# Side-chain changes in a minibinder against a bacterial ABM domain-containing protein

The binder covers a mostly helical surface of a bacterial ABM domain-containing protein, together with adjoining loops. Small alanines and prolines lie there among charged arginine, lysine, aspartate and glutamate side chains.

Target sequence: MLIVHVHVHVKPDAVDAFARASLENARHSREEPGIVRFDVVQQQDDPTRFVLVEIYRTSEDPARHKATAHYATWRDAVEPMMAEPRRSVKYHALSPAPAGWEMAPE

The binder has 67 residues and three helices.

Starting sequence: SWEDLSDTEKIYYNLLANYQRSRELRAARRAAVIAAGGSEAAARLYSYDEDDEDDEEELRELARKMQ

Modelled complex:
């Protein structure tokens, strides 16, 4: 299991457009068999800052995600919205146990 | 044909296509910023970055598996 946090800082004028594009990408991403979770969170005291919480089953699944059309659409749309370059940080899962990371059935 | 490709090969070609398209679009955006008299900082947002390095490393690893 691989956890990736993507730290995003958008231009003030792009906040709503970024959120809409990222929610659409998250919807498609959650259908990928290699993705356990795909959360979009916005900072409470600075709405221009977001974190994408991406949880992959294997270390090979980020490449599968980046190979999708919905990823490519998102990346192209959000590139002009950035106030600074995105930063991705990778984590190991320490807690909870693996089953605790799974989303509940919808 | 596409259906004859392995999973690794399908990932490789799709990632390569997405990577190349992203590079082309960012180059065009950078040129447009420069042509409009934009700042060097604004143009740098569309330059080669950490995501490009990651994609290139992923492509190299996939290519090795395909040999």
């Amino acid at each position: 299991m691989l956890i990736v946090h993507v730290h995003v800082h958008v231009k003030p004028d792009a906040v709503d457009a970024f959120a809409r594009a990222s929610l659409e990408n998250a919807r498609h991403s959650r259908e990928e068999p290699g993705i356990v979770r795909f959360d979009v969170v916005q900072q409470q005291d600075d709405p221009t800052r977001f974190v994408l919480v991406e949880i992959y089953r294997t270390s090979e699944d980020p490449a599968r995600h980046k190979a999708t059309a919905h990823y490519a659409t998102w990346r192209d749309a959000v590139e002009p919205m950035m106030a600074e370059p995105r930063r991705s940080v990778k984590y190991h899962a320490l807690s909870p146990a693996p089953a605790g990371w799974e989303m509940a059935p919808e | 044909s596409w259906e004859d490709l392995s999973d690794t090969e399908k990932i490789y070609y799709n990632l390569l296509a997405n990577y190349q398209r992203s590079r082309e679009l960012r180059a065009a955006r950078r040129a447009a910023v420069i042509a409009a008299g934009g700042s060097e900082a604004a143009a740098r947002l569309y330059s080669y970055d950490e995501d490009d390095e990651d994609d290139e490393e992923e492509l190299r690893e996939l290519a090795r598996k395909m040999q």

Every structure and every effect on binding described here is computed, not measured. Each mutant makes one change to the baseline, the best design up to that point, and is compared with it.

## I11T

What happens when Ile11 in the binder's first helix becomes threonine?

I11T ranks better and becomes the baseline. Like isoleucine, threonine rests against the target's Ala63 and Arg64. Elsewhere, binder Arg29 gains a salt bridge to target Glu79, while binder Leu45 loses touch with target Pro85. A smaller, partly polar side chain may suit a spot bordered by both a methyl group and a charge.

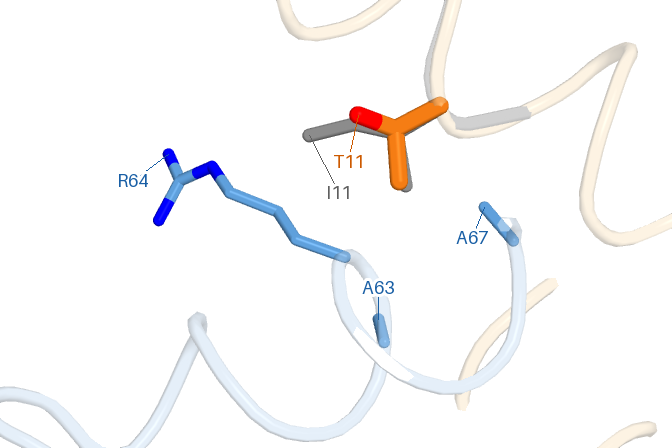
I11T is shown beside target Ala63, Arg64 and Ala67, with the old side chain gray, the new one orange and the target's residues blue. These views use one predicted model apiece and draw its polar contacts as dashes; the description keeps to bonds found in a majority of the models.

## E58Q

How does glutamine compare with Glu58 in the binder's third helix?

Predicted affinity decreases with E58Q, so it is dropped. Glutamate touches target Ala63 and forms a salt bridge with target Lys66. Glutamine stays against Ala63 and hydrogen-bonds to its backbone, but loses the bridge. The binder also shifts, and its Asn18 loses hold of target Ala67, Thr68 and Ala72, which may contribute to the decline.

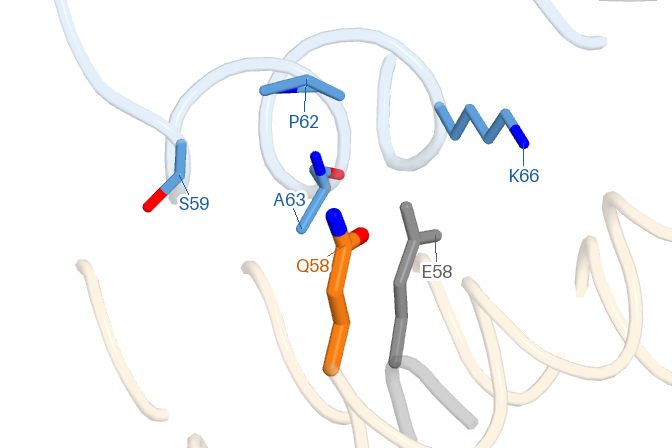
E58Q is shown with target Ser59, Pro62, Ala63 and Lys66.

## L25N

What does asparagine do in place of Leu25 in the binder's first helix?

L25N ranks about the same, and leucine stays. Packing against target Asp76 gives way to a hydrogen bond with it. The new bond may only repay the cost of drawing both polar groups away from water.

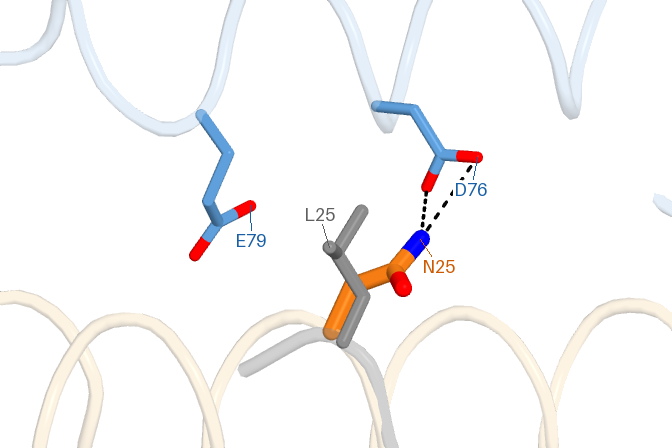
L25N appears beside target Asp76 and Glu79.

## E58Y

How does the binder fare with an aromatic ring at position 58?

E58Y leaves predicted affinity essentially unchanged and is not kept. Tyrosine lies against target Pro62 and Ala63, giving up the salt bridge to target Lys66, which pairs with binder Asp51 instead. The links from binder Asn18 to target Ala67 and from binder Arg26 to target Glu79 break, so gains and losses plausibly cancel.

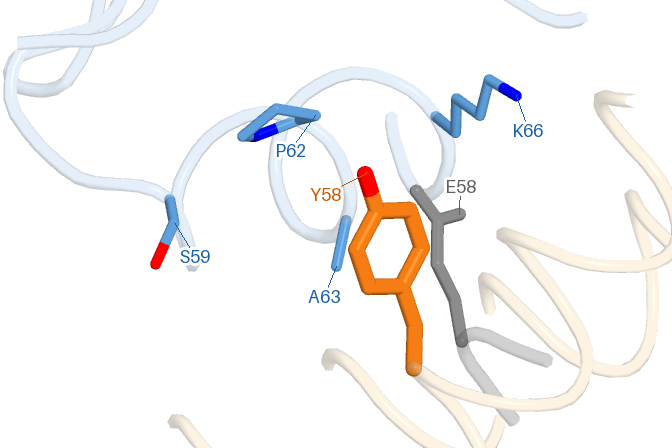
E58Y is drawn with target Ser59, Pro62, Ala63 and Lys66.

## E58L

What about leucine at the same position?

E58L is superior by the score and is carried forward. Leucine keeps the contact with target Ala63 and gives up the bridge to target Lys66, with no other contacts altered. That bridge therefore seems dispensable. A nonpolar side chain probably suits the alanine, and leucine supplies one without the disturbance to binder Asn18 seen with glutamine and tyrosine.

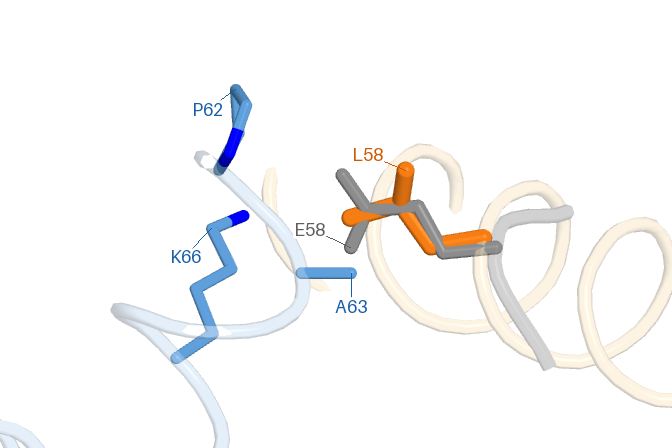
E58L is shown near target Pro62, Ala63 and Lys66.

## D49T

What follows when Asp49, in a binder loop, becomes threonine?

D49T ranks level with the baseline, which stands. Aspartate only grazes target Arg75 at this stage, and threonine finds no lasting partner. Binder Leu45 gains contact with target Met82, but the loop's charge appears to matter little.

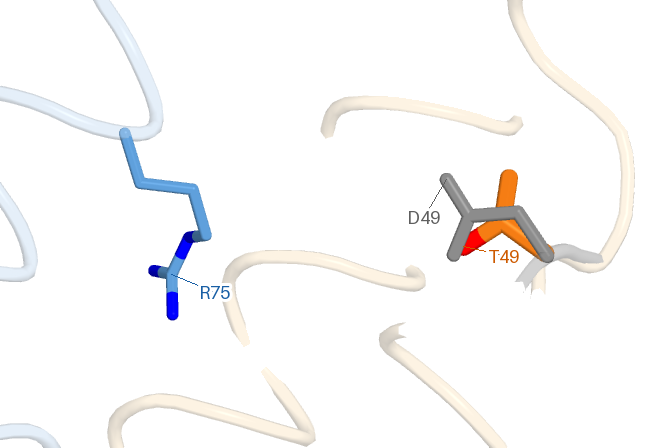
D49T appears with target Arg75.

## S22T

Does adding a methyl group to Ser22 in the binder's first helix matter?

S22T makes little difference to predicted binding and is set aside. Both side chains touch target Arg75, but only serine hydrogen-bonds to it. Binder Asp52 also loses its bridge to that arginine, and binder Asn18 leaves target Ala72, while binder Arg29 gains packing against target Glu79. The serine's hydrogen bond seems not to be essential.

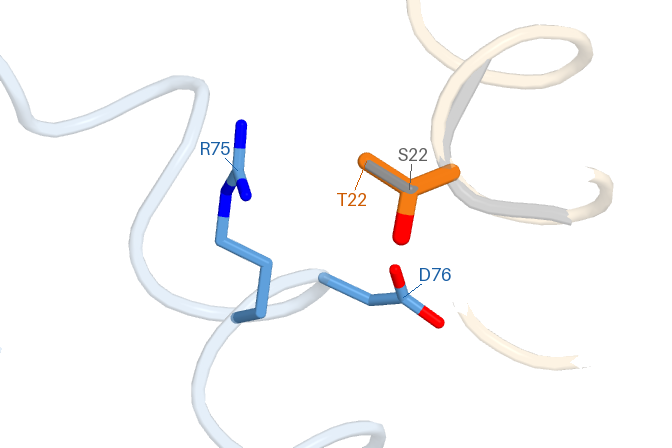
S22T is drawn beside target Arg75 and Asp76.

## R29P

What is the effect of proline in place of Arg29 in the binder's first helix?

R29P ranks far worse and is discarded. Arginine hydrogen-bonds to the backbone of target Asp76 and lies against target Pro80, whereas proline holds no consistent contact. Binder Tyr46 also loses target Glu79, and binder Leu15 and Asn18 lose target Ala67. Proline lacks the backbone NH that a helix uses, so distortion may compound the loss of arginine.

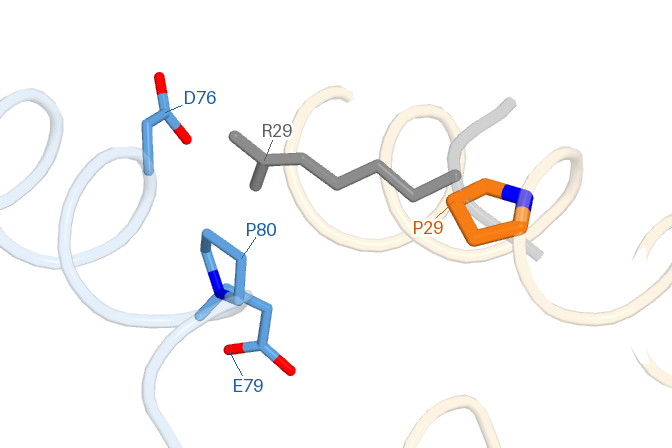
R29P is shown with target Asp76, Glu79 and Pro80.

## L45K

How does lysine compare with Leu45 in the binder's second helix?

L45K is predicted to impair binding, so leucine remains. Leucine sits against Glu84 and Pro85 in a target loop. Lysine gives up that packing and brings its positive charge near target Lys11. Lost packing and repulsion probably outweigh the new polar contacts elsewhere, including a bridge from binder Asp49 to target Arg86.

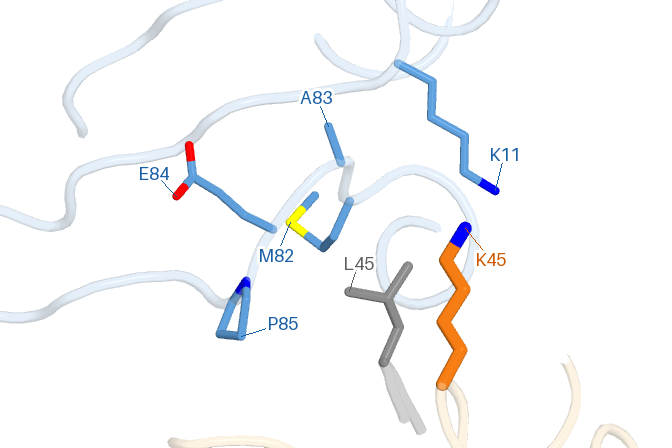
L45K appears with target Lys11, Met82, Ala83, Glu84 and Pro85.

## E50S

What happens when Glu50 in the binder's third helix becomes serine?

The E50S mutant is inferior by the score and is not kept. Glutamate only brushes target Arg86, Arg87 and Ser88, while serine hydrogen-bonds to the Arg86 backbone. Binder Asn18, however, loses its bond to target Ala67. That loss, or weaker long-range attraction to the arginines, could account for the result.

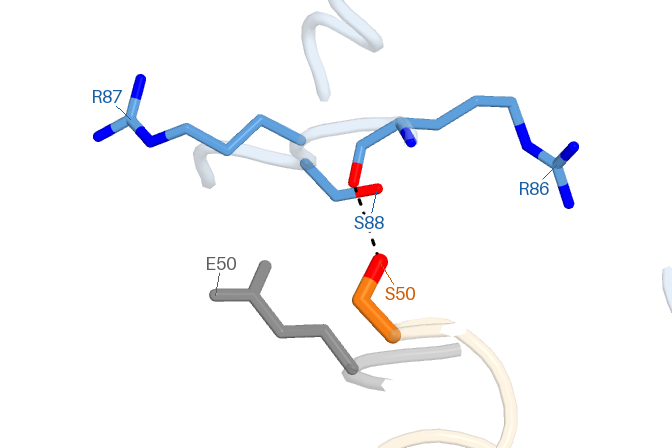
E50S is drawn with target Arg86, Arg87 and Ser88.

## A43I

What does a bulkier side chain do at Ala43 in the binder's second helix?

Predicted affinity increases with A43I, which joins the baseline. Neither alanine nor isoleucine stays in touch with the target. Nearby, binder Leu45 gains contact with target Met82, and binder Tyr46 loses target Pro80. The contacts do not clearly explain the gain, though isoleucine might alter how the helix sits.

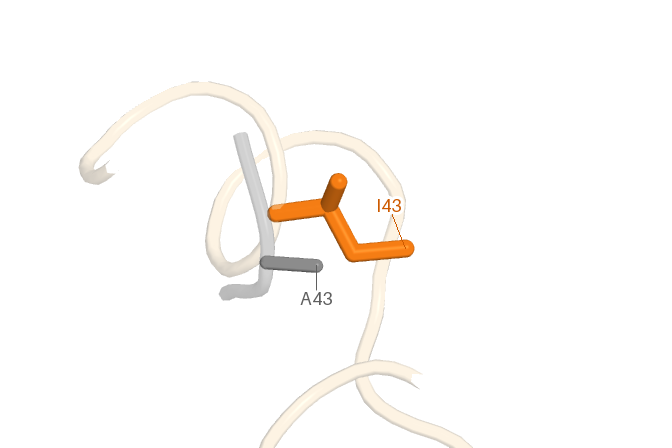
A43I is shown with no target residue close enough to be drawn.

## T11D

How does aspartate compare with Thr11 in the binder's first helix?

T11D is predicted to impair binding severely, and threonine is retained. Aspartate stays against target Arg64 and adds a salt bridge to it, but loses threonine's contact with target Ala63. Binder Asn18 also loses its bond to target Ala67, and binder Leu45 leaves target Met82. Isoleucine and threonine both offer Ala63 some nonpolar surface, which seems worth more here than a charge pair.

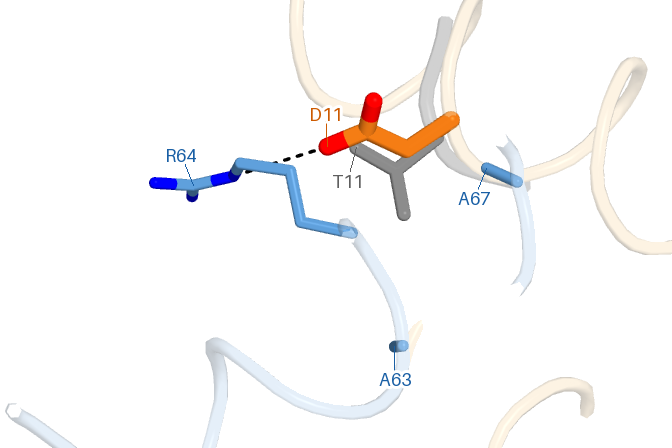
T11D appears beside target Ala63, Arg64 and Ala67.

## E53R

Does reversing the charge of Glu53 in the binder's third helix matter?

E53R ranks about the same, so the baseline holds. Neither side chain engages the target in a sustained way, which probably explains why either charge is tolerated.

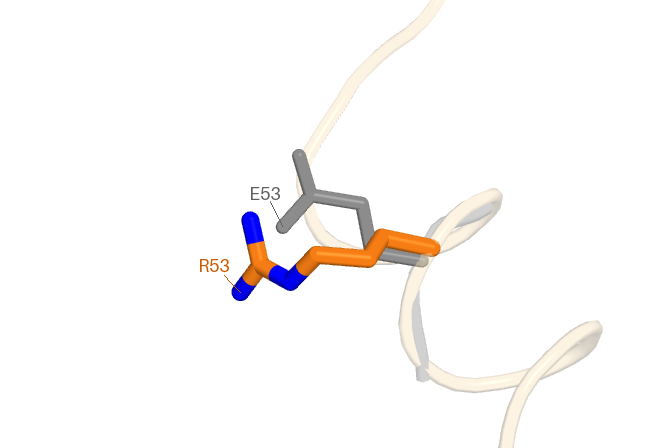
E53R is drawn without target residues, as none lies close enough.

## N18Y

What follows when Asn18 in the binder's first helix becomes tyrosine?

With N18Y, predicted affinity decreases sharply, and asparagine stays. Its compact amide hydrogen-bonds to the backbone of target Lys66, Ala67 and Thr68, and the side chain touches target Ala72. Tyrosine instead lies against target Tyr71, Ala72 and Arg75 and hydrogen-bonds to that arginine, which binder Ser22 no longer reaches. The ring's contacts apparently cannot replace the amide's fit to the backbone.

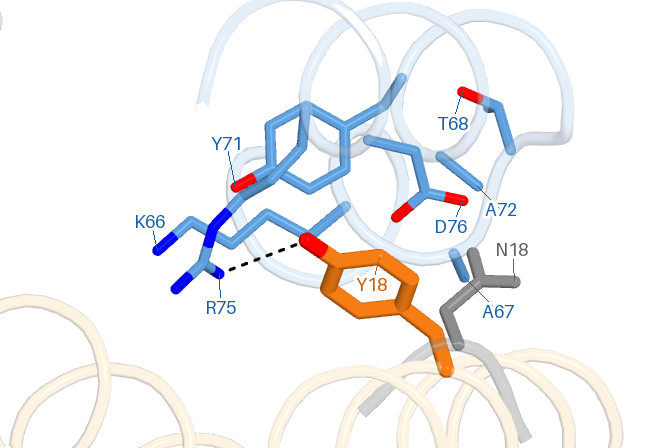
N18Y is shown with target Lys66, Ala67, Thr68, Tyr71, Ala72, Arg75 and Asp76.

## Y46F

What is the effect of removing the hydroxyl from Tyr46 in the binder's second helix?

Y46F is roughly equal by the score and is not adopted. Phenylalanine keeps tyrosine's contact with target Glu79 and also reaches target Pro80. The hydroxyl appears to contribute little.

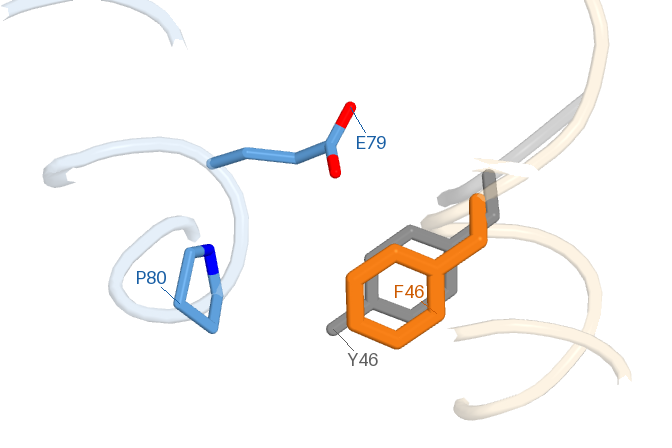
Y46F appears beside target Glu79 and Pro80.

## Y46S

How does serine fare at the same position?

Y46S ranks worse, so tyrosine remains. Serine scarcely reaches target Glu79, and binder Arg26 loses its salt bridge to that residue. Binder Leu45 trades target Met82 for Ala83, while binder Tyr48 and Asp49 pick up target Pro85 and Arg75, respectively. Taken with Y46F, this suggests that the ring's bulk is what counts.

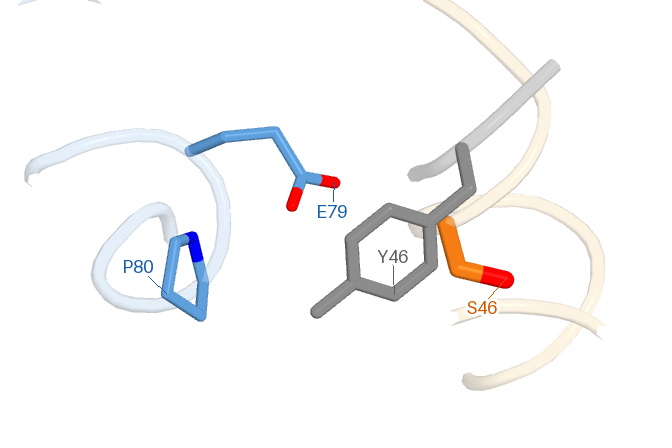
Y46S is drawn with target Glu79 and Pro80.

## The design with I11T, A43I and E58L

The best design carries these three changes. It ranks far better than the start, and its interface is predicted with confidence.

Final sequence: SWEDLSDTEKTYYNLLANYQRSRELRAARRAAVIAAGGSEAAIRLYSYDEDDEDDEELLRELARKMQ

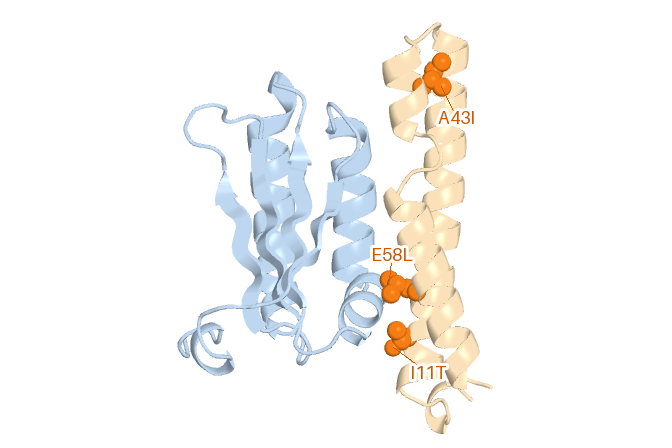
The whole final complex is shown with the target pale blue, the binder pale orange and the side chains that differ from the start as orange spheres.

## What this target wants from a binder

The predictions favor a first helix with Asn18 bonded to the target backbone from Lys66 to Thr68, and with Arg29 reaching target Asp76, Glu79 and Pro80. Around target Ala63, they prefer uncharged side chains with nonpolar surface: threonine at binder position 11 and leucine at 58.

In the binder's second helix, they favor leucine at 45 against the target loop, an aromatic ring at 46 beside target Glu79, and isoleucine over alanine at 43, probably for an indirect reason. In the third, glutamate outranks serine at 50. Binder Asp51 and Asp55 pair with target Lys66 in the model, though no mutant tests them.

The changes tried at binder positions 22, 25, 49 and 53 are about neutral. The predictions argue most strongly against aspartate at 11, tyrosine at 18 and proline at 29, and also against lysine at 45, serine at 46 and glutamine at 58. On this surface, a new hydrogen bond or salt bridge is not enough by itself to raise predicted affinity.